# A minibinder against a MerR family regulator from Clostridium

The binder covers a largely helical surface on a MerR family transcriptional regulator from Clostridium. Leucines, an isoleucine and a valine form a hydrophobic patch, bordered by charged side chains, a short loop and a tyrosine near the end of the chain. All structures and binding outcomes here are computed, not measured.

Target sequence: MTIIVNDKLYSIDQICELFKIENFNLSYIEKTVGLNIKRNNDSEKIYNQNNIKTLKLIFELNDIGLDYKEVKRVLNQYN

Starting binder, 87 residues: DKKLERLLELVDKAEKNNPNAAIDALAFMIIFFADGPSKKDYEIVEKIVDKLVPDRPKDERLDKLFKYAMKLFKEFEKKKKKDDDMD

Co-folded model of the target and the binder:
Amino acid sequence: MTIIVNDKLYSIDQICELFKIENFNLSYIEKTVGLNIKRNNDSEKIYNQNNIKTLKLIFELNDIGLDYKEVKRVLNQYN
Amino acid sequence: DKKLERLLELVDKAEKNNPNAAIDALAFMIIFFADGPSKKDYEIVEKIVDKLVPDRPKDERLDKLFKYAMKLFKEFEKKKKKDDDMD
């Protein structure tokens, strides 16, 4: 019912399904861009809504033609 | 606004024939529109877009970046016009 605040956390499998991407490709992209994903007590990646927003931007810029190092540069300038 | 100041700096560097700055300016603008800029920022952003159009280089990446940024800018512009309805 409440959609203003979203504290939901997603697993890596949910992220891979959402973006239609395999785990190893996602991990490569995260490392290349320098995206730090939090981990739970069992060392499993947990993604929040800000992570999903950032991943969407990364993929959109890459689809346009930026490589992931260029995406990292622009995100660093913005933040 | 710090983000607008950064965008203007990237545009200035692009005018000095720095191709990475042109890429960065357009990609920055895409991120800026994805964040949802305020209506007060609209007039400044419009001037920035107009400044980039006349000197756009013939580069497929820059052209795609510009088209996507313009798509987002037009969506923002439509939202502003709806809010300005005087009914």
């Amino acid at each position: 019912m409440t959609i203003i605040v979203n504290d939901k956390l997603y697993s890596i499998d949910q992220i891979c399904e959402l973006f239609k991407i395999e785990n190893f490709n996602l991990s490569y992209i995260e490392k290349t861009v320098g995206l730090n994903i939090k981990r739970n007590n069992d060392s499993e990646k947990i993604y929040n809504q800000n992570n999903i927003k950032t991943l969407k931007l990364i993929f959109e810029l890459n689809d346009i033609g930026l490589d992931y190092k260029e995406v990292k540069r622009v995100l660093n300038q913005y933040n | 606004d710090k983000k607008l100041e950064r965008l203007l700096e990237l545009v200035d560097k692009a005018e000095k024939n720095n191709p990475n700055a042109a890429i960065d300016a357009l990609a920055f603008m895409i991120i800026f529109f994805a964040d949802g800029p305020s209506k007060k920022d609209y007039e400044i952003v419009e001037k920035i877009v107009d400044k980039l159009v006349p000197d756009r280089p013939k580069d497929e990446r820059l052209d795609k970046l510009f088209k996507y940024a313009m798509k987002l800018f037009k969506e923002f512009e439509k939202k502003k016009k709806k809010d300005d309805d005087m009914d």

The binder's second helix lays Ile23, Ala27, Ile30, Ile31 and Ala34 across target Leu57, Leu61, Leu66 and Val74, while its Phe28 and Phe32 meet target Tyr78. The first helix reaches target Gln77 and Tyr78, and the fourth covers target Glu60, Ile64, Gly65, Leu66 and Glu70. Each variant is built on the best design so far, the baseline, and compared with it.

## Arginine 6 to phenylalanine, lysine 64 to methionine, leucine 65 to alanine

In this variant, interaction with the target is predicted to be strongly disfavoured. In the baseline, binder Arg6 hydrogen-bonds to the backbone of target Gln77, while binder Lys64 and Leu65 rest against target Ile64. Phenylalanine cannot donate that bond and alanine offers less surface than leucine, but the variant cannot be placed reliably, so either explanation is an inference.

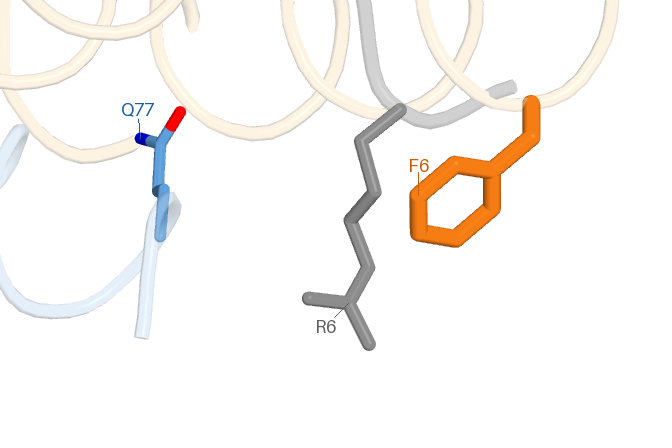
Arginine 6 to phenylalanine near target Gln77, overlaid on the baseline pose, with the old side chain gray, the new one orange and the target blue. Dashes in these pictures mark polar contacts in a single prediction; the text follows the consensus of the predictions, so the two can differ.

## Leucine 10 to glutamate, lysine 64 to valine

Relative to the baseline, this pair makes a much poorer predicted binder. Binder Leu10 only grazes target Gln77, and binder Lys64 lies against target Ile64. The new contacts are uncertain, though valine is short and a poor helix former, and glutamate may put a charge where the binder prefers a hydrocarbon.

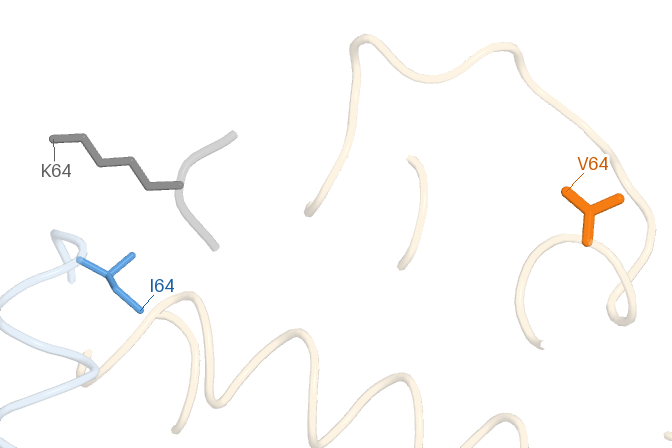
Lysine 64 to valine beside target Ile64, overlaid on the baseline pose.

## Aspartate 24 to glutamine, lysine 64 to tryptophan

Next to the baseline, this variant is expected to bind far worse. Binder Asp24 forms a salt bridge with target Arg73 and a hydrogen bond with target Gln77. Glutamine lacks the charge for that bridge, and tryptophan may be too bulky beside target Ile64, but no dependable arrangement emerges to distinguish the two effects.

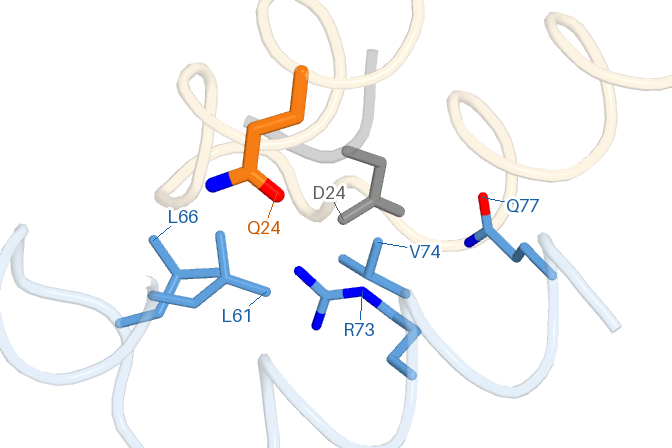
Aspartate 24 to glutamine near target Arg73, Val74 and Gln77, overlaid on the baseline pose.

## Lysine 3 to histidine, arginine 61 to lysine, leucine 65 to alanine

When these substitutions are introduced, the modelled complex is weaker. In the baseline, binder Lys3 holds target Tyr78, binder Arg61 links target Gly65 and Glu70, and binder Leu65 covers target Ile64 and Leu66. The variant's geometry is unresolved. Histidine and lysine remain polar, so the trimmed leucine is a plausible suspect.

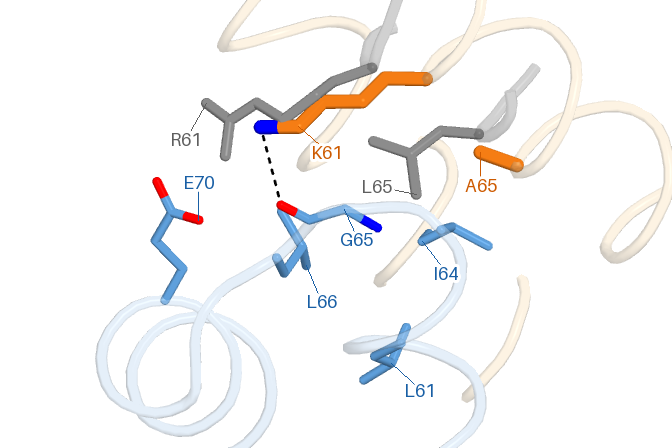
Arginine 61 to lysine and leucine 65 to alanine, with target Ile64, Gly65, Leu66 and Glu70.

## Phenylalanine 32 to glutamate, arginine 61 to lysine, leucine 65 to phenylalanine

Predicted affinity falls sharply from the baseline, and the binder finds no convincing position. Glutamate replaces a binder ring that lies against target Tyr78, probably a poor exchange. Lysine keeps the charge facing target Glu70, while phenylalanine may fit less neatly than leucine against target Ile64 and Leu66.

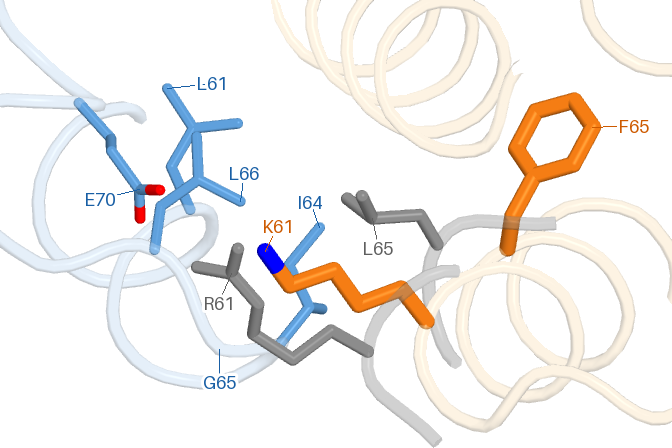
Arginine 61 to lysine and leucine 65 to phenylalanine, with target Ile64, Gly65, Leu66 and Glu70.

## Arginine 6 to lysine, lysine 64 to arginine

This exchange is computed to stabilize binding, and both substitutions enter the baseline. Binder Lys6 leans on target Gln77 without the backbone hydrogen bond that arginine makes there. Binder Arg64 keeps the packing against target Ile64 and adds a hydrogen bond to its backbone. Carbonyls at a helix end often lack partners, which may make arginine more useful here.

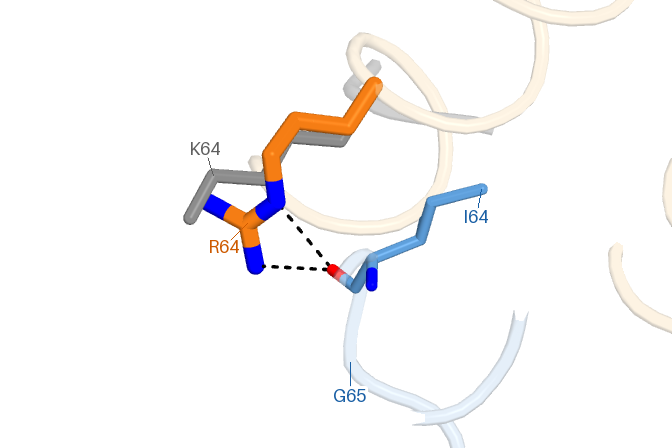
Lysine 64 to arginine, with target Ile64 and Gly65.

## Lysine 3 to isoleucine, leucine 10 to asparagine, arginine 64 to phenylalanine

With these substitutions, the modelled interaction is heavily disfavoured. Binder Lys3 and Arg64 hydrogen-bond to the target backbone at Tyr78 and Ile64, which neither replacement side chain can do. Asparagine may also unsettle the binder's first helix, although there is no trustworthy complex to inspect.

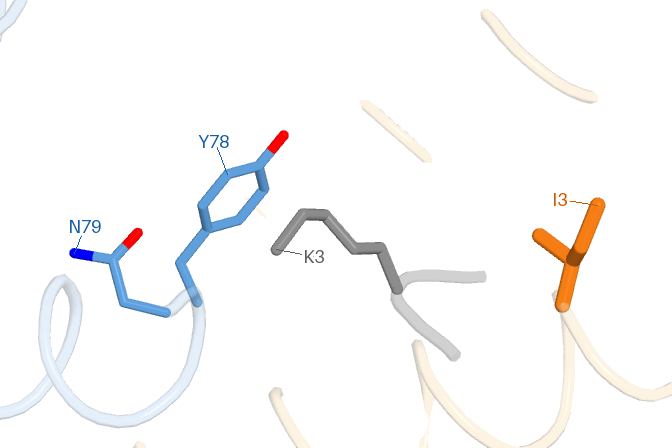
Lysine 3 to isoleucine near target Tyr78 and Asn79, overlaid on the baseline pose.

## Lysine 3 to proline, isoleucine 23 to leucine, arginine 64 to tyrosine

These changes are predicted to make a far poorer binder than the baseline, with no well-defined binding mode. The same two partners of the target backbone are replaced. Proline may also distort the start of the binder's first helix, and leucine changes the shape presented to target Leu66.

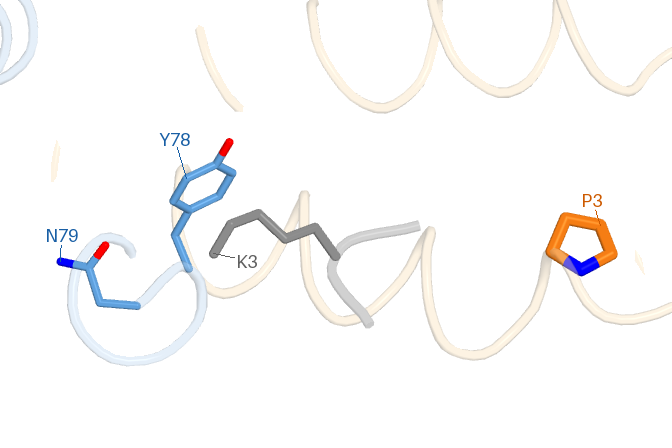
Lysine 3 to proline near target Tyr78 and Asn79, overlaid on the baseline pose.

## Isoleucine 30 to valine, arginine 61 to leucine

This variant is computed to bind much worse than the baseline, and its placement is uncertain. Valine shortens a side chain that touches target Leu61. Leucine can reproduce neither the salt bridge from binder Arg61 to target Glu70 nor its hydrogen bond to target Gly65, arguably the larger chemical loss.

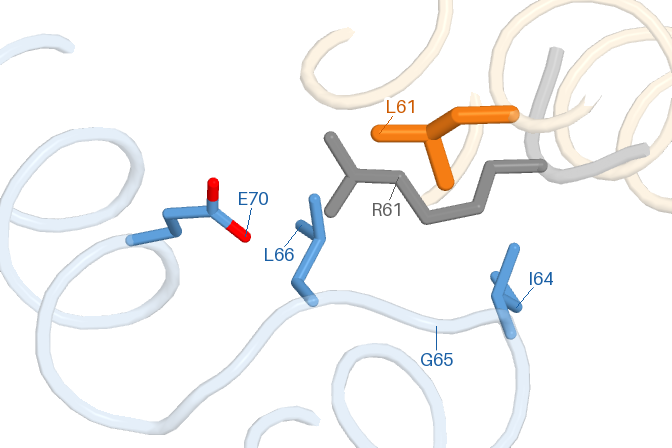
Arginine 61 to leucine, with target Gly65, Leu66 and Glu70.

## Asparagine 20 to leucine, aspartate 24 to asparagine, arginine 61 to methionine

Introducing these three gives a much weaker predicted complex, too uncertain to read contacts from. Binder Asn20 only brushes target Arg73, but binder Asp24 and Arg61 pair with target Arg73 and Glu70. Their replacements are broadly similar in shape but neutral, suggesting that charge matters.

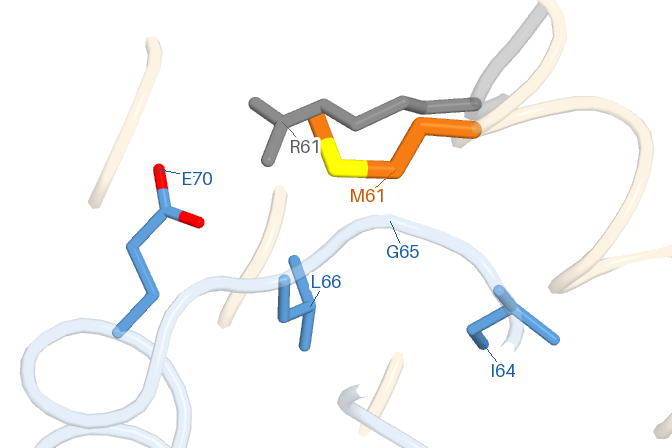
Arginine 61 to methionine, with target Gly65, Leu66 and Glu70.

## Lysine 3 to histidine, asparagine 20 to glutamate, alanine 34 to arginine

Computed affinity increases over the baseline, and all three substitutions are carried forward. Binder His3 retains the packing and backbone hydrogen bond at target Tyr78 and adds a bond to its side chain. Binder Glu20 turns a glancing contact into a salt bridge with target Arg73, against which binder Asp24 now also packs. Binder Arg34 still touches target Leu57 while pairing with target Glu60. The gain plausibly comes from matching charges around the patch while keeping it covered.

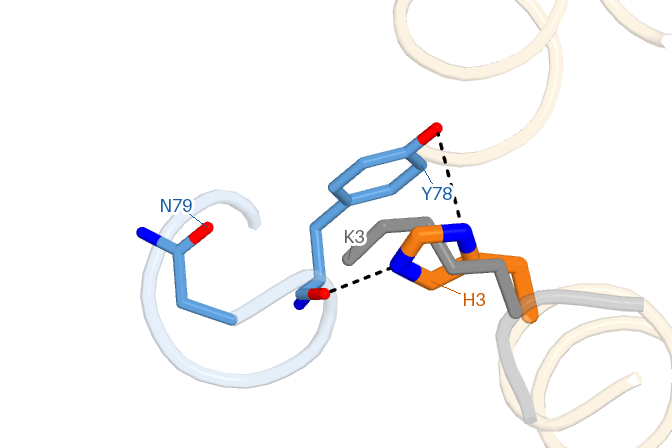
Lysine 3 to histidine, with target Tyr78 and Asn79.

## Histidine 3 to isoleucine, glutamate 20 to tyrosine, alanine 27 to phenylalanine

Interaction is expected to be strongly disfavoured in this variant, which has no reliable docked position. Binder Ala27 sits directly against target Val74, where a phenyl ring probably lacks room. The other substitutions remove the groups that hydrogen-bond to target Tyr78 and pair with target Arg73.

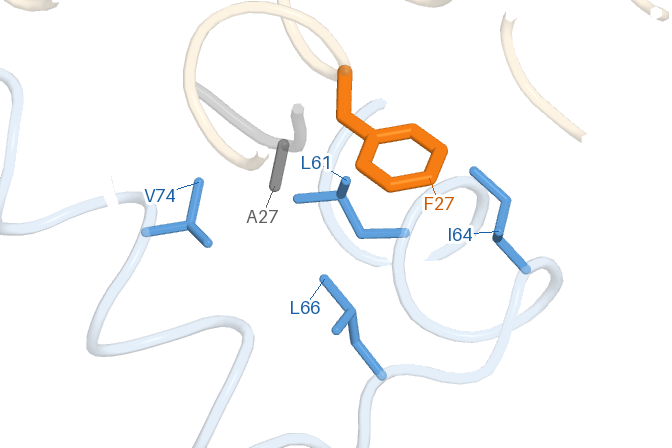
Alanine 27 to phenylalanine among target Leu61, Ile64, Leu66 and Val74.

## Lysine 2 to isoleucine, phenylalanine 28 to methionine

Relative to the baseline, this pair makes a much poorer binder in the prediction. Binder Lys2 hydrogen-bonds to the backbone of target Asn79, whereas isoleucine makes no lasting contact. Binder Met28 still meets target Gln77 and Tyr78, and binder Leu10 settles against that glutamine, but binder His3 loses its bond to the tyrosine side chain. A flexible methionine may support this corner less well than a ring, though the contacts only partly explain so large a drop.

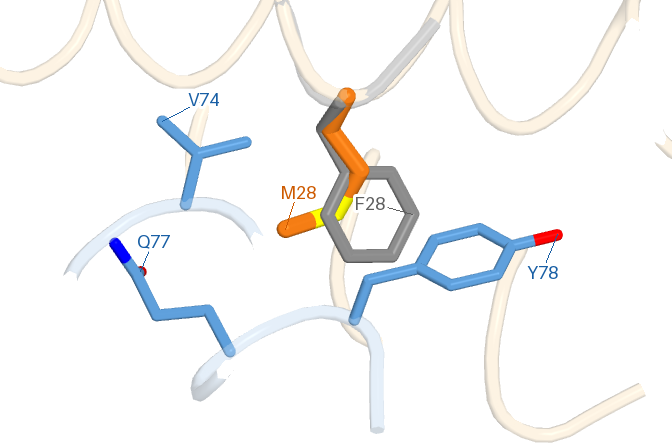
Phenylalanine 28 to methionine, with target Val74, Gln77 and Tyr78.

## Glutamate 20 to aspartate, isoleucine 31 to tryptophan, arginine 64 to lysine

Next to the baseline, this variant is predicted to bind far worse and cannot be positioned with confidence. Binder Ile31 nestles among target Leu57, Leu61, Val74 and Tyr78, a site probably too tight for tryptophan. The shorter aspartate and lysine may also reach target Arg73 and Ile64 less easily.

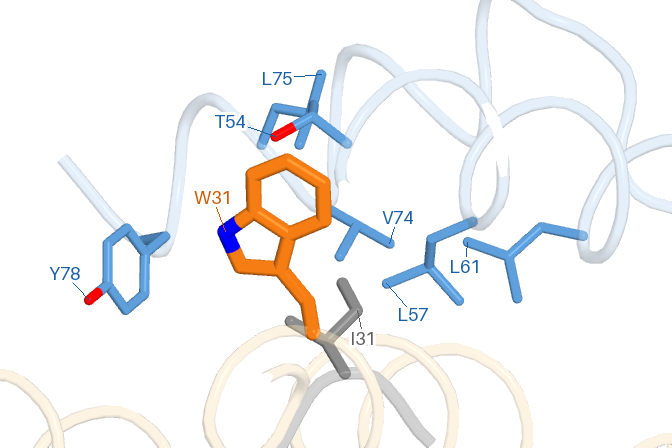
Isoleucine 31 to tryptophan among target Leu57, Leu61, Val74 and Tyr78.

## Aspartate 35 to asparagine, valine 53 to lysine, phenylalanine 73 to leucine

With these introduced, the modelled complex is tighter and becomes the baseline. Binder Asn35 exchanges aspartate's salt bridge with target Lys53 for a hydrogen bond, keeping both the bond and the packing at target Tyr78. Binder positions 53 and 73 make no consistent target contact before or after. The contacts do not explain the gain.

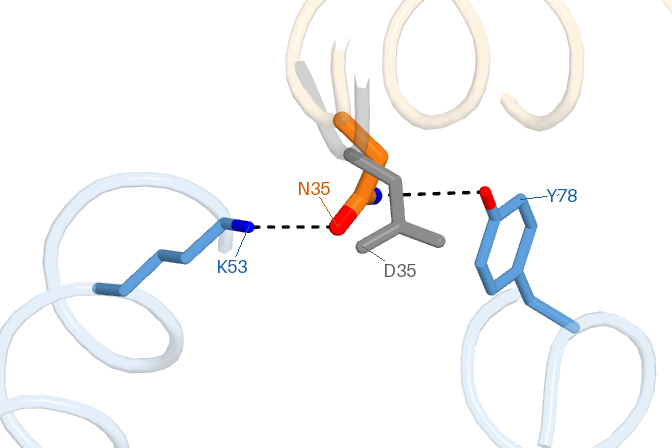
Aspartate 35 to asparagine, with target Lys53 and Tyr78.

## Arginine 61 to lysine, tyrosine 68 to arginine

Predicted affinity rises above the baseline, and both substitutions are kept. Binder Lys61 gives up the backbone hydrogen bond to target Gly65, but lies against target Gly65 and Leu66 and preserves the bridge to target Glu70. Binder Arg68 keeps tyrosine's packing against target Glu60 and Ile64 while turning a hydrogen bond with that glutamate into a salt bridge, a plausible source of the gain. Lysine 61 is tolerated here, so its earlier setbacks may reflect the accompanying substitutions.

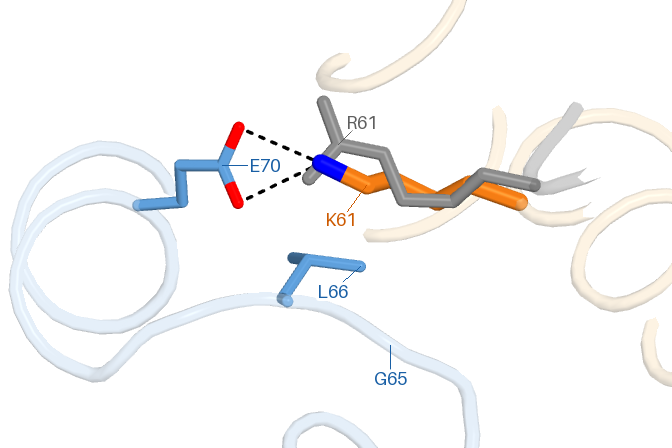
Arginine 61 to lysine, with target Gly65, Leu66 and Glu70.

## Leucine 4 to methionine, leucine 65 to alanine

This pair is computed to destabilize binding, so the baseline stands. Binder Leu65 covers target Ile64 and Leu66, whereas alanine scarcely reaches the isoleucine. Binder position 4 has no persistent target contact either way, making lost hydrophobic packing the likelier cause. The hydrogen bond from binder His3 to the target Tyr78 side chain, absent from the current baseline, reappears without compensating.

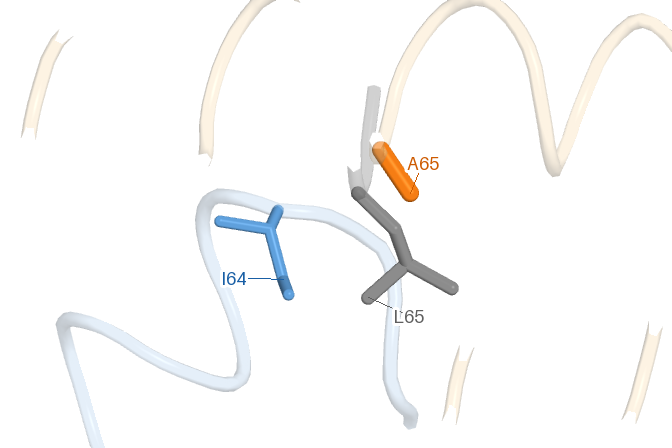
Leucine 65 to alanine beside target Ile64, with the earlier binder overlaid on the new pose.

## Aspartate 1 to serine, arginine 56 to proline, aspartate 83 to glutamate

Under these substitutions, interaction is predicted to be favoured, and all three are retained. None of these binder positions steadily touches the target, before or after. Binder His3 regains its bond to the target Tyr78 side chain, but it does so in the previous variant too. An effect on the binder's own fold, such as proline stiffening a loop, is possible but unproven.

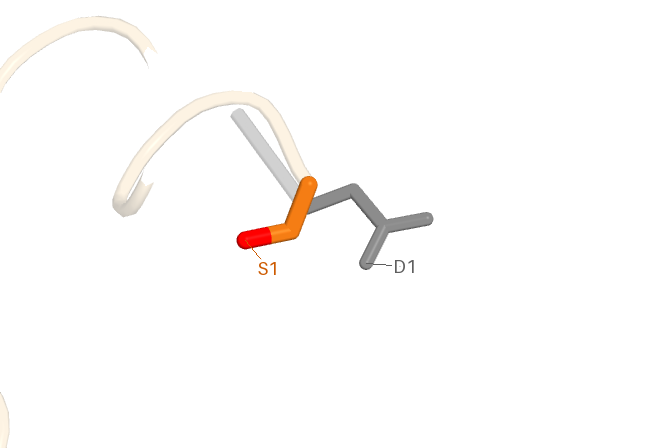
Aspartate 1 to serine, with no target residue near enough to draw.

## What this target wants from a binder

That last variant is the best overall, with a confidently modelled interface and far better predicted binding than the starting design.

Final sequence: SKHLEKLLELVDKAEKNNPEAAIDALAFMIIFFRNGPSKKDYEIVEKIVDKLKPDPPKDEKLDRLFKRAMKLLKEFEKKKKKEDDMD

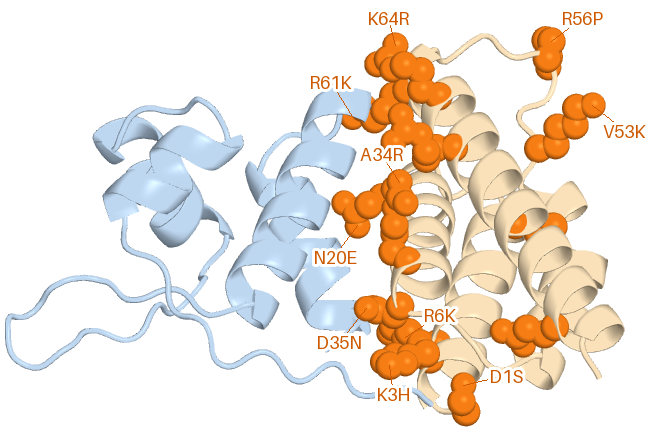
The final complex, with the target pale blue, the binder pale orange and side chains that differ from the start as orange spheres.

The predictions favour a closely fitted hydrophobic centre. Binder Ile23, Ala27, Ile30, Ile31 and Leu65 cover target Leu57, Leu61, Ile64, Leu66 and Val74, with binder Phe28 against target Gln77 and Tyr78. All remain as they start: small at 27, aromatic at 28 and medium-sized aliphatic elsewhere.

Around that centre, they favour complementary charges and hydrogen bonds. Acidic binder residues at 20 and 24 engage target Arg73, binder arginines at 34 and 68 pair with target Glu60, and a basic binder residue at 61 meets target Glu70. Binder Arg64 bonds to the backbone of target Ile64, while binder His3 and Asn35 give target Tyr78 polar partners. Long charged side chains seem to suit this rim because they can pack and pair at once.

The predictions argue against large aromatics at binder positions 27 and 31, alanine at 65, neutral residues at 24 and 61, and hydrophobic replacements at 3 and 64. Every variant combines substitutions, so these preferences are inferred from patterns, and no single position's contribution is established.